Editing an antibody Fv against a Vibrio dioxygenase

The target was a DOPA 4,5-dioxygenase family protein from Vibrio atypicus: MSYPQNNYKNYHAHIYFNNQSQALATRLHAHASSQLGLTVGKINLRPVGPHIDWSFSIEFDHNEFYIVIPWLDEARESLSVLVHAVTDNEYQDHTEYAYWLGEPVSLELSIFKN

The starting heavy (HC) and light (LC) variable domains, each numbered sequentially, were: VH: QVQLVESGAEVKKPGSSVKVSCKASGGTLSDDIVSWVRQAPGQGPEWMGGISLIYGLTKYAPKFQGRVTITADDFAGTVYMELSSLRSEDTAMYYCAKTPGELLFGTMAVWGKGTTVTVSS VL: QSVLTQPPSVSAAPGQKVTISCSGSSSNIDRYYVSWYQQLPGTAPKLLIYDDNKRASGIPDRFSGSKSGTSATLGITGLQTGDEADYYCGTTDSSLGSPGVFGGGTKLTVL

Modelled complex:
């Protein structure tokens, strides 16, 4: 596991949370959108795609990387954050081209095989 | 509450540029996201781009990438949109719109009255 | 042509109910929150609904929003002649890479 490095053009960050950390996740979601002007996905209170835990997404590019990553690492507290590249290969995006802030969580990657 | 006021209507020749301003009245823009949206006659709105005023980060719709520039002047309390290489299909009403801090980017809660840009030879 | 499809027009009598659909895909409506806007003739758009189903300040509860999968719906009950307007859905689209996209609009006529 390595700290995010700006090696790609486009990124998704996924912030994982649970019932006890939902208030923090909601504040991060609002800040990313309303203050930073980033594109955010809806808040998911169920598994979606490869994301088993509750989560939401933030989308950003390589120009935004050096504002987004330091903010996420500071503001997330104990939350886990997946940062992955966006390429034509979703399996590699979530494996080879993935970074973690905090403790990694389990992903359901079988949806990308075949 | 806060009202948004765009600069006056403009008539432009093809190939030129236009710069439209947006200013808050009765408040400030300093913690908001400001978007620019246009609407050609008889058509729906079309989001052009936006700026986060705290960080100065900008985003542009791909259709306008390379032709639109959104900037802000903190002293004037003003946001600008400049559209270059104008064509007749750029004739439209241009709006600024604002997203207050409790709403998400892309949710435009406060709109200006709009200003017309006409591109004709 | 928009990635969000709305019927071009709907109509109903005063006092009746109408729904306006907004059809999208997994790259927009299914993934991101939807907003609805009202545009009265000669005016700027006005926010009605945000975050799929929350009413903006000052919007009466006869306006409602809902979403199922890749489709969103604006509901209007107790129709009034002042509700004659164009209505637009709006959201984000990841396939276009656009933080803001609007539907083509629906003209509501109150007969």
């Amino acid at each position: 596991m390595s700290y995010p490095q700006n090696n790609y053009k486009n990124y998704h960050a996924h912030i994982y949370f649970n019932n006890q950390s939902q208030a923090l996740a909601t504040r991060l979601h609002a800040h990313a959108s309303s203050q930073l002007g980033l594109t955010v996905g809806k808040i998911n209170l169920r598994p979606v795609g490869p994301h088993i835990d509750w989560s939401f997404s933030i989308e950003f590019d390589h120009n935004e990387f050096y504002i987004v990553i330091p903010w996420l690492d500071e503001a997330r507290e104990s939350l886990s954050v997946l940062v992955h590249a966006v390429t034509d290969n979703e399996y590699q995006d979530h494996t080879e081209y993935a970074y973690w802030l905090g403790e990694p969580v389990s992903l359901e990657l079988s949806i990308f095989k075949n | 509450q806060v009202q948004l006021v765009e600069s006056g209507a403009e008539v432009k020749k093809p190939g030129s540029s236009v710069k439209v301003s947006c200013k808050a009245s009765g408040g400030t823009l300093s913690d908001d996201i400001v978007s620019w949206v246009r609407q050609a006659p008889g058509q729906g709105p079309e989001w052009m781009g936006g700026i986060s005023l705290i960080y100065g980060l900008t985003k542009y719709a791909p259709k306008f990438q390379g032709r639109v520039t959104i900037t802000a002047d903190d002293f004037a309390g003003t946001v600008y949109m400049e559209l270059s290489s104008l064509r007749s299909e750029d004739t439209a009403m241009y709006y600024c719109a604002k997203t207050p801090g409790e709403l998400l980017f892309g949710t435009m809660a406060v709109w200006g009255k709009g200003t017309t840009v006409t591109v004709s030879s | 042509q928009s990635v969000l499809t709305q019927p071009p027009s709907v109509s109903a009598a005063p006092g009746q109910k109408v729904t306006i659909s907004c059809s999208g895909s997994s790259s927009n409506i299914d993934r991101y929150y939807v907003s609805w806007y009202q545009q009265l003739p000669g005016t700027a758009p006005k926010l009605l609904i945000y975050d799929d189903n929350k009413r903006a300040s000052g919007i009466p509860d006869r306006f409602s929003g809902s979403k199922s999968g890749t489709s969103a719906t604006l509901g209007i009950t107790g129709l009034q002649t002042g509700d004659e307007a164009d209505y637009y859905c709006g959201t984000t689209d990841s396939s276009l890479g656009s933080p803001g996209v609007f539907g083509g609009g629906t003209k509501l006529t109150v007969l």

All structures and binding outcomes here were computed rather than measured.

In the first candidate, HC I33R, the binder's predicted hold on the target was much weaker. The CDR-H1 isoleucine had rested against target S34 and G37, at the end of a helix, and with arginine the model could not place the antibody reliably. A long, charged side chain probably did not fit so close to the target backbone.

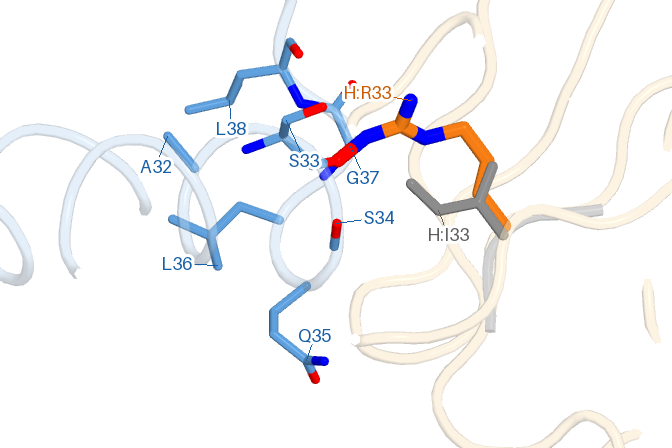
HC I33R near target S34 and G37, with the old side chain gray, the new one orange and target residues blue. Each close-up shows one of several predicted models, with close polar atoms joined by dashes; the text counts only contacts that most of the models share.

HC L103W, in CDR-H3, was predicted to weaken affinity sharply. The leucine had only grazed target S34, yet tryptophan left no dependable complex. The contacts did not explain this, though the bulky ring may have disturbed the loop.

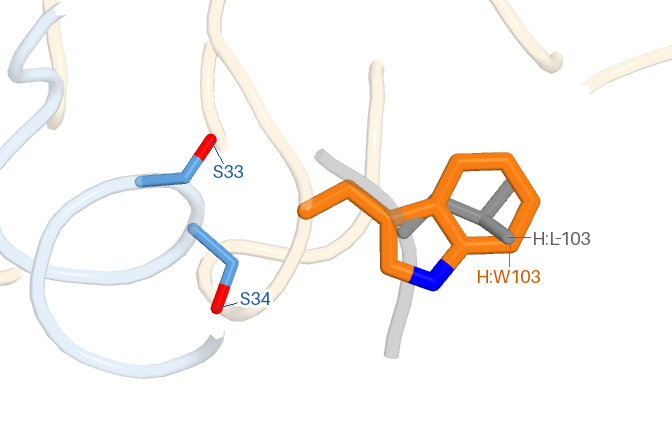
HC L103W, laid onto the template's pose, near target S33 and S34.

By the model's account, HC D31S+I54Y+G101P+F105Y likely enhanced binding, and it became the template. HC residue 31 stayed peripheral, and Y54 in CDR-H2 lay against target Q35 as the isoleucine had. In CDR-H3, P101 and Y105 kept the backbone hydrogen bonds to target S34 and S33, respectively, although Y105 packed only on G37, no longer on S33. Proline may have stiffened the loop, but no single edit could be credited.

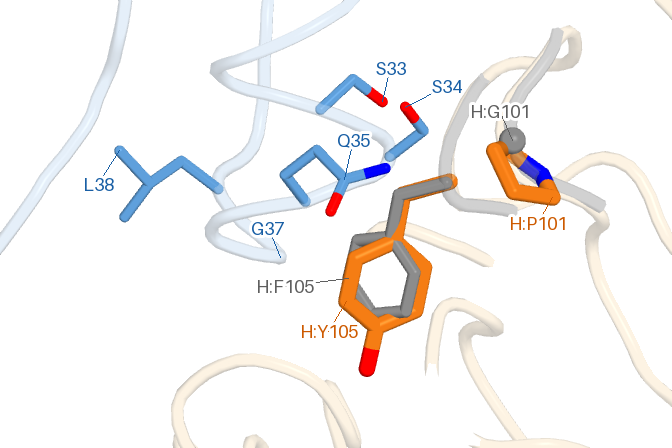
HC F105Y and G101P beside target S33, S34 and G37.

With HC Y105S, the predicted hold was weaker. Serine kept the backbone bond to target S33 and added hydrogen bonds to S33 and the L38 backbone, while HC Y54 lost its contact with target Q35. The new polar contacts, which must compete with water, perhaps could not make up for the missing ring.

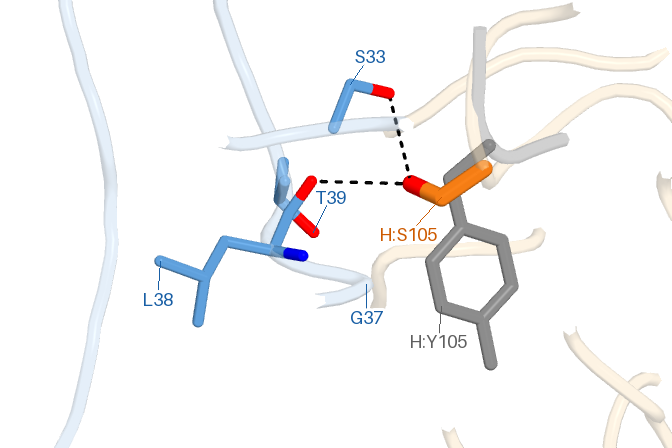
HC Y105S among target S33, G37, L38 and T39.

HC S52T+Y55H with LC R31L+S94N was expected to cut affinity severely. In CDR-H2, T52 traded a hydrogen bond to the target Q35 backbone for packing on G37, and H55 left Q35 but bonded to the L36 backbone. LC N94 remained marginal. In CDR-L1, L31 kept its backbone pairing with target K42 but lost the arginine's hydrogen bond to S57 and salt bridge to E59, a plausible but unisolated cause.

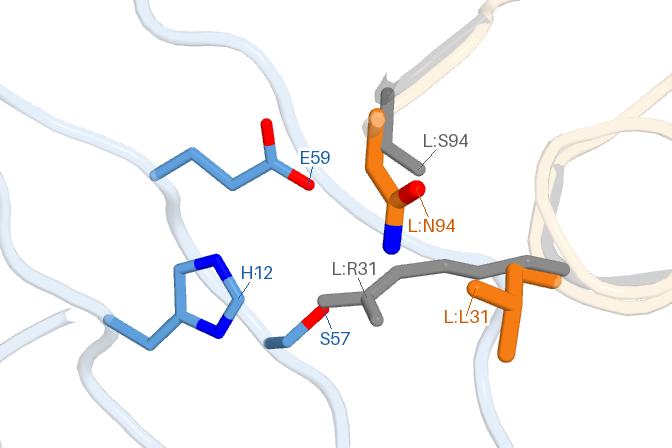
LC R31L and S94N near target H12, S57 and E59.

The model suggested that LC Y33I greatly diminished binding. This CDR-L1 tyrosine had lain along target K42 and hydrogen-bonded to the I43 backbone, and isoleucine gave no credible docking. Shorter and lacking a hydroxyl, it presumably could replace neither interaction.

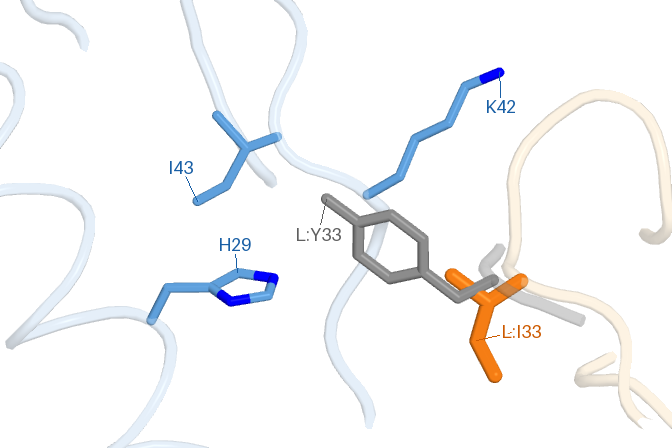
LC Y33I near target H29, K42 and I43.

In the HC S52A variant, the predicted grip was stronger, and the edit was kept. Alanine gave up the hydrogen bond to the target Q35 backbone and merely brushed the helix end. Nearby, HC L57 gained packing on target L36, while HC K59 lost its salt bridge to target E64. The contacts offered no clear explanation, but the serine hydroxyl appeared dispensable.

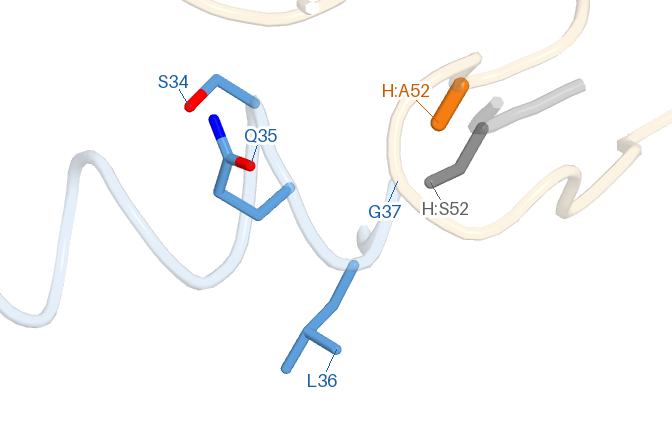
HC S52A beside target S34, Q35, L36 and G37.

For HC Y55L+K59N with LC D30F+Y32K, computed affinity fell steeply, and no reliable complex emerged. In the template, HC Y55 had covered target Q35 and L36, HC K59 had bonded to the G37 backbone, and the LC D30 backbone had bonded to K42. LC Y32 had spanned target T39 to G41 and bonded to E59. Putting lysine in place of that ring, near target K42, was one suspect among several.

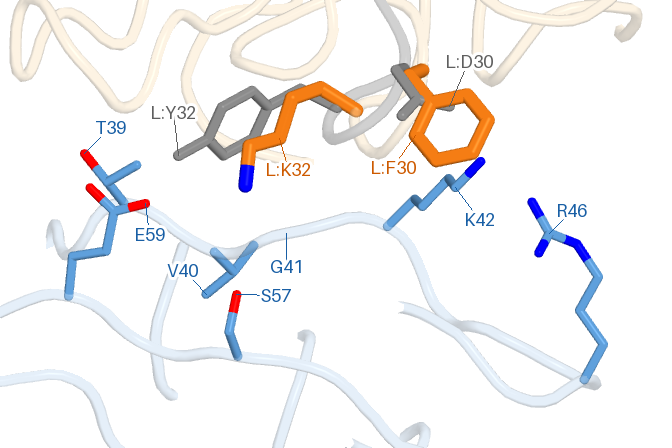
LC Y32K and D30F, laid onto the template's pose, near target T39 to K42 and E59.

According to the model, HC Y54D with LC R31H+Y32W+S94G likely reduced binding greatly, leaving the pose uncertain. Aspartate removed the ring lying on target Q35, and LC residue 94 had contributed little contact. Histidine and tryptophan probably could not reproduce the bonds from LC R31 and Y32 to target E59, though the blame could not be apportioned.

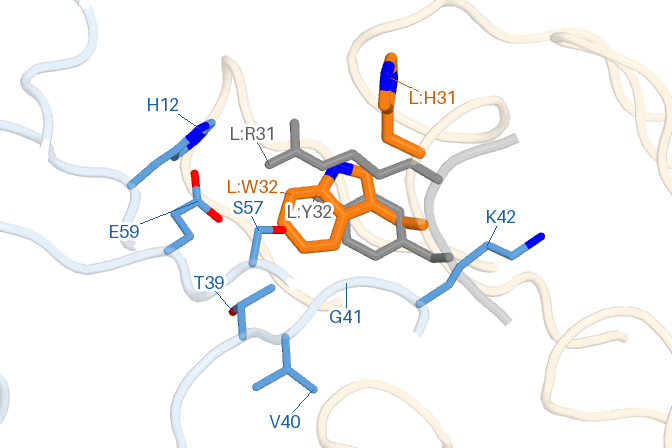
LC Y32W and R31H near target T39 to K42, S57 and E59.

With HC I33S+Y105S and LC R31Y+Y33W, the modelled hold was far weaker, without a trustworthy pose. The serines shrank side chains that had packed on target S34 and G37, while the LC edits removed the charge facing E59 and the hydroxyl facing I43. HC Y105S had already been unfavorable alone, and the others may have compounded it.

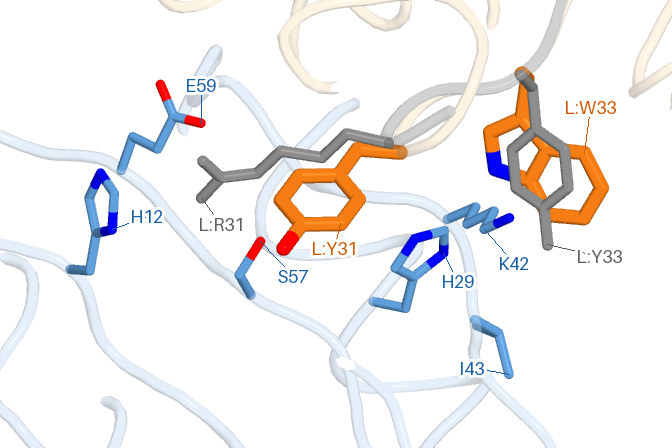
LC R31Y and Y33W, laid onto the template's pose, near target K42, I43 and E59.

HC Y55G was predicted to improve affinity and was carried forward. The tyrosine had packed on target Q35 and L36, whereas glycine scarcely reached Q35. However, neighboring HC Y54 now extended its packing to target H31 and L36, and HC L57 shifted from L36 to G37. Glycine's small size and backbone freedom may have let CDR-H2 seat the remaining ring better.

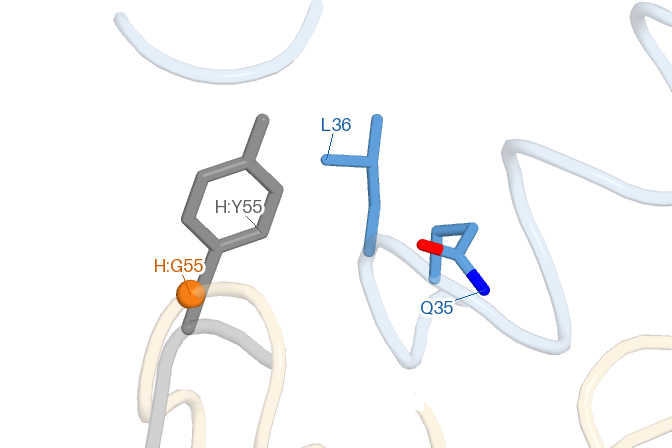
HC Y55G beside target Q35 and L36.

In the model, LC S94R likely had little effect on binding, so the template stood. The CDR-L3 serine had hardly reached target E59, and arginine formed a salt bridge with it, but LC R31 lost its own. One partner for the carboxylate seemed simply to replace another.

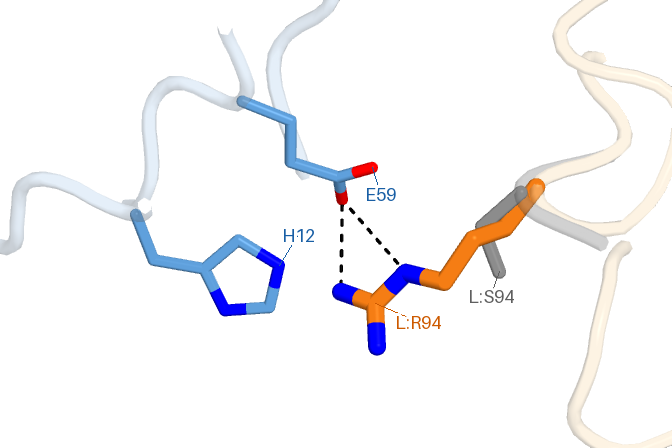
LC S94R near target H12 and E59.

In the HC L103I variant, the predicted hold was essentially unchanged, and the edit was not kept. A glancing contact with target S34 became a backbone hydrogen bond, without evident benefit. Given the tryptophan result, this position seemed to tolerate an aliphatic residue of leucine's size but not a large ring.

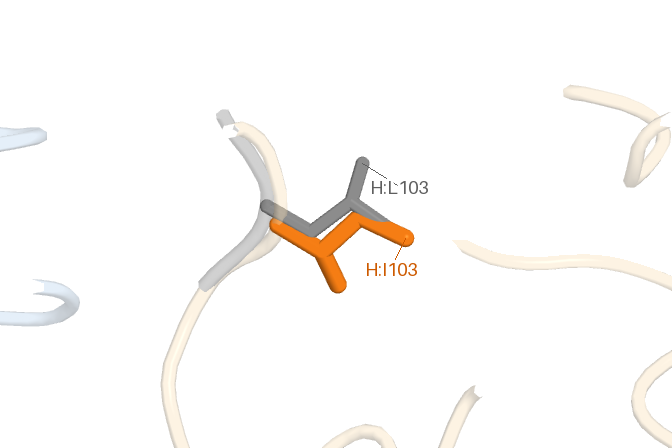
HC L103I, with no target residue close enough to be drawn.

HC L57Y was expected to lower affinity substantially. Leucine had packed on target G37 and E64, whereas tyrosine lay against L36 and I67. HC Y54 lost its contacts with target H31 and L36, and HC K59 lost L38, suggesting that the larger ring displaced its neighbors.

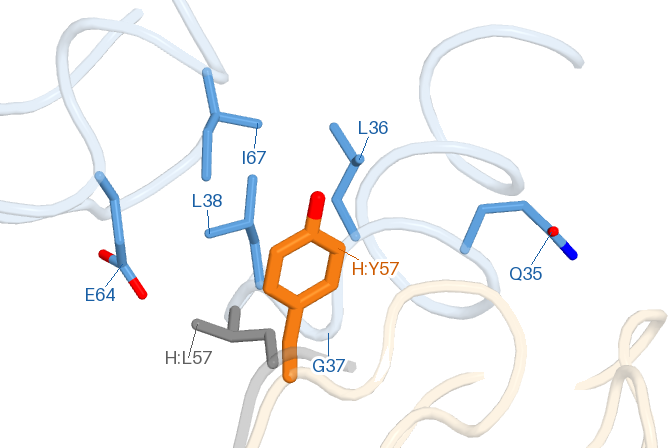
HC L57Y among target L36, G37, E64 and I67.

The calculation indicated that HC L57E with LC D30W+Y32F+T92R greatly diminished binding, with no convincing placement. Judging from the template, glutamate would sit beside the like-charged target E64, and phenylalanine would lack the hydroxyl that bonded to E59. The other edits added bulk near target K42 and, from CDR-L3, near T39. Any of these could have contributed.

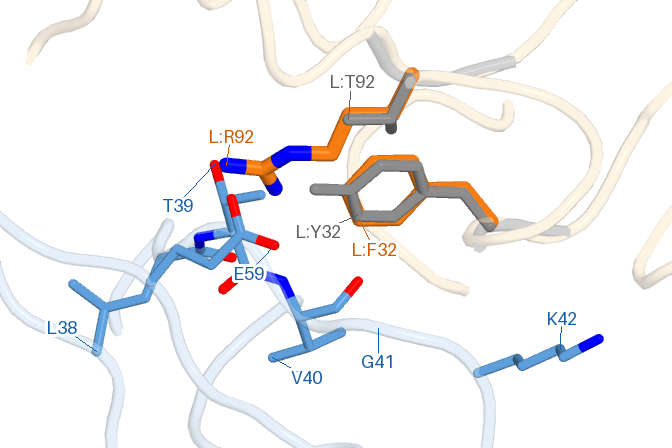
LC Y32F and T92R, laid onto the template's pose, near target T39 to G41 and E59.

With HC L57A, the predicted hold was much weaker, and the model found no settled pose. Alanine was probably too short to preserve the packing on target G37 and E64. Since tyrosine had also fared badly, the site appeared to need a medium-sized hydrophobic side chain.

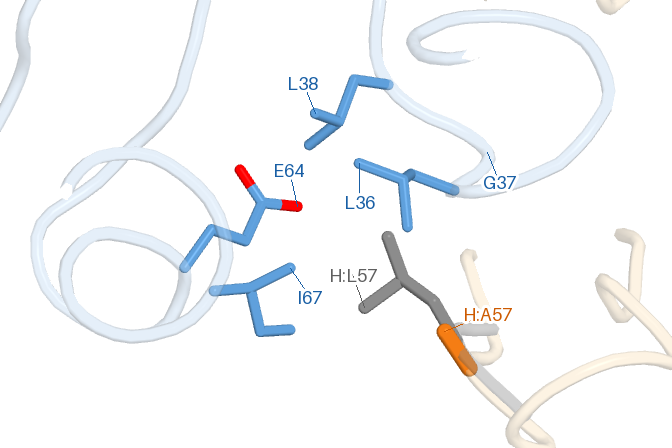
HC L57A, laid onto the template's pose, near target G37 and E64.

HC I33V+Y54D+Y105F with LC R31L was predicted to weaken affinity drastically, again without a reliable complex. Valine and phenylalanine were conservative changes opposite target S34 and G37. Aspartate, however, removed the ring covering target H31, Q35 and L36, and leucine could not pair with the charge on E59. These seemed the likelier causes, though neither was tested alone.

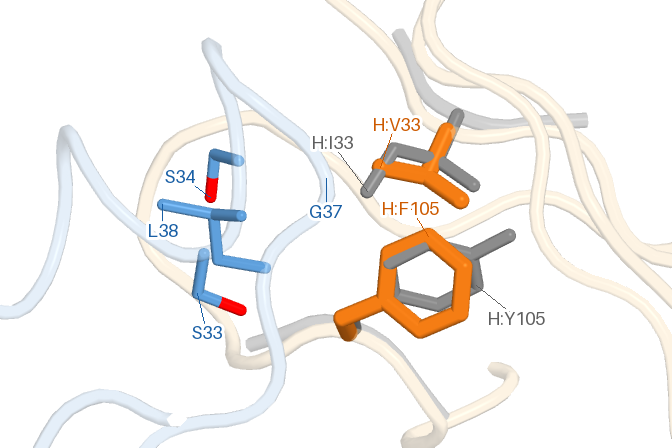
HC Y105F and I33V near target S33, S34, G37 and L38.

The best design carried HC D31S+S52A+I54Y+Y55G+G101P+F105Y with an unchanged LC, and was predicted to bind far better than the start, in a confidently modelled complex: VH: QVQLVESGAEVKKPGSSVKVSCKASGGTLSSDIVSWVRQAPGQGPEWMGGIALYGGLTKYAPKFQGRVTITADDFAGTVYMELSSLRSEDTAMYYCAKTPPELLYGTMAVWGKGTTVTVSS VL: QSVLTQPPSVSAAPGQKVTISCSGSSSNIDRYYVSWYQQLPGTAPKLLIYDDNKRASGIPDRFSGSKSGTSATLGITGLQTGDEADYYCGTTDSSLGSPGVFGGGTKLTVL

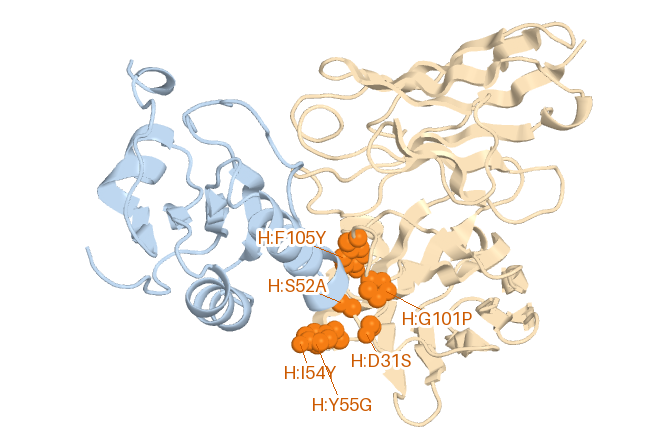
The final complex, with the target pale blue, the binder pale orange and side chains differing from the start as orange spheres.

The predictions favored close, mostly uncharged packing around the target's helix end, from H29 to G37. That meant isoleucine at HC 33, tyrosine at HC 54, leucine at HC 57 and a ring rather than serine at HC 105, with small residues at HC 52 and 55. Backbone hydrogen bonds from HC S31, P101 and Y105 held target Q35, S34 and S33, while HC L104 packed on the helix and HC K59 again paired with target E64.

Along target T39 to I43 and at E59, the predictions favored the original CDR-L1: backbone bonds from LC D30 and R31 to target K42, a positive charge facing E59, and tyrosines at LC 32 and 33 that both packed and hydrogen-bonded. Of these, only LC Y33 was tested alone. The predictions argued against arginine at HC 33, tryptophan at HC 103, much larger or smaller residues at HC 57, and assuming that an added hydrogen bond or salt bridge would bring tighter binding.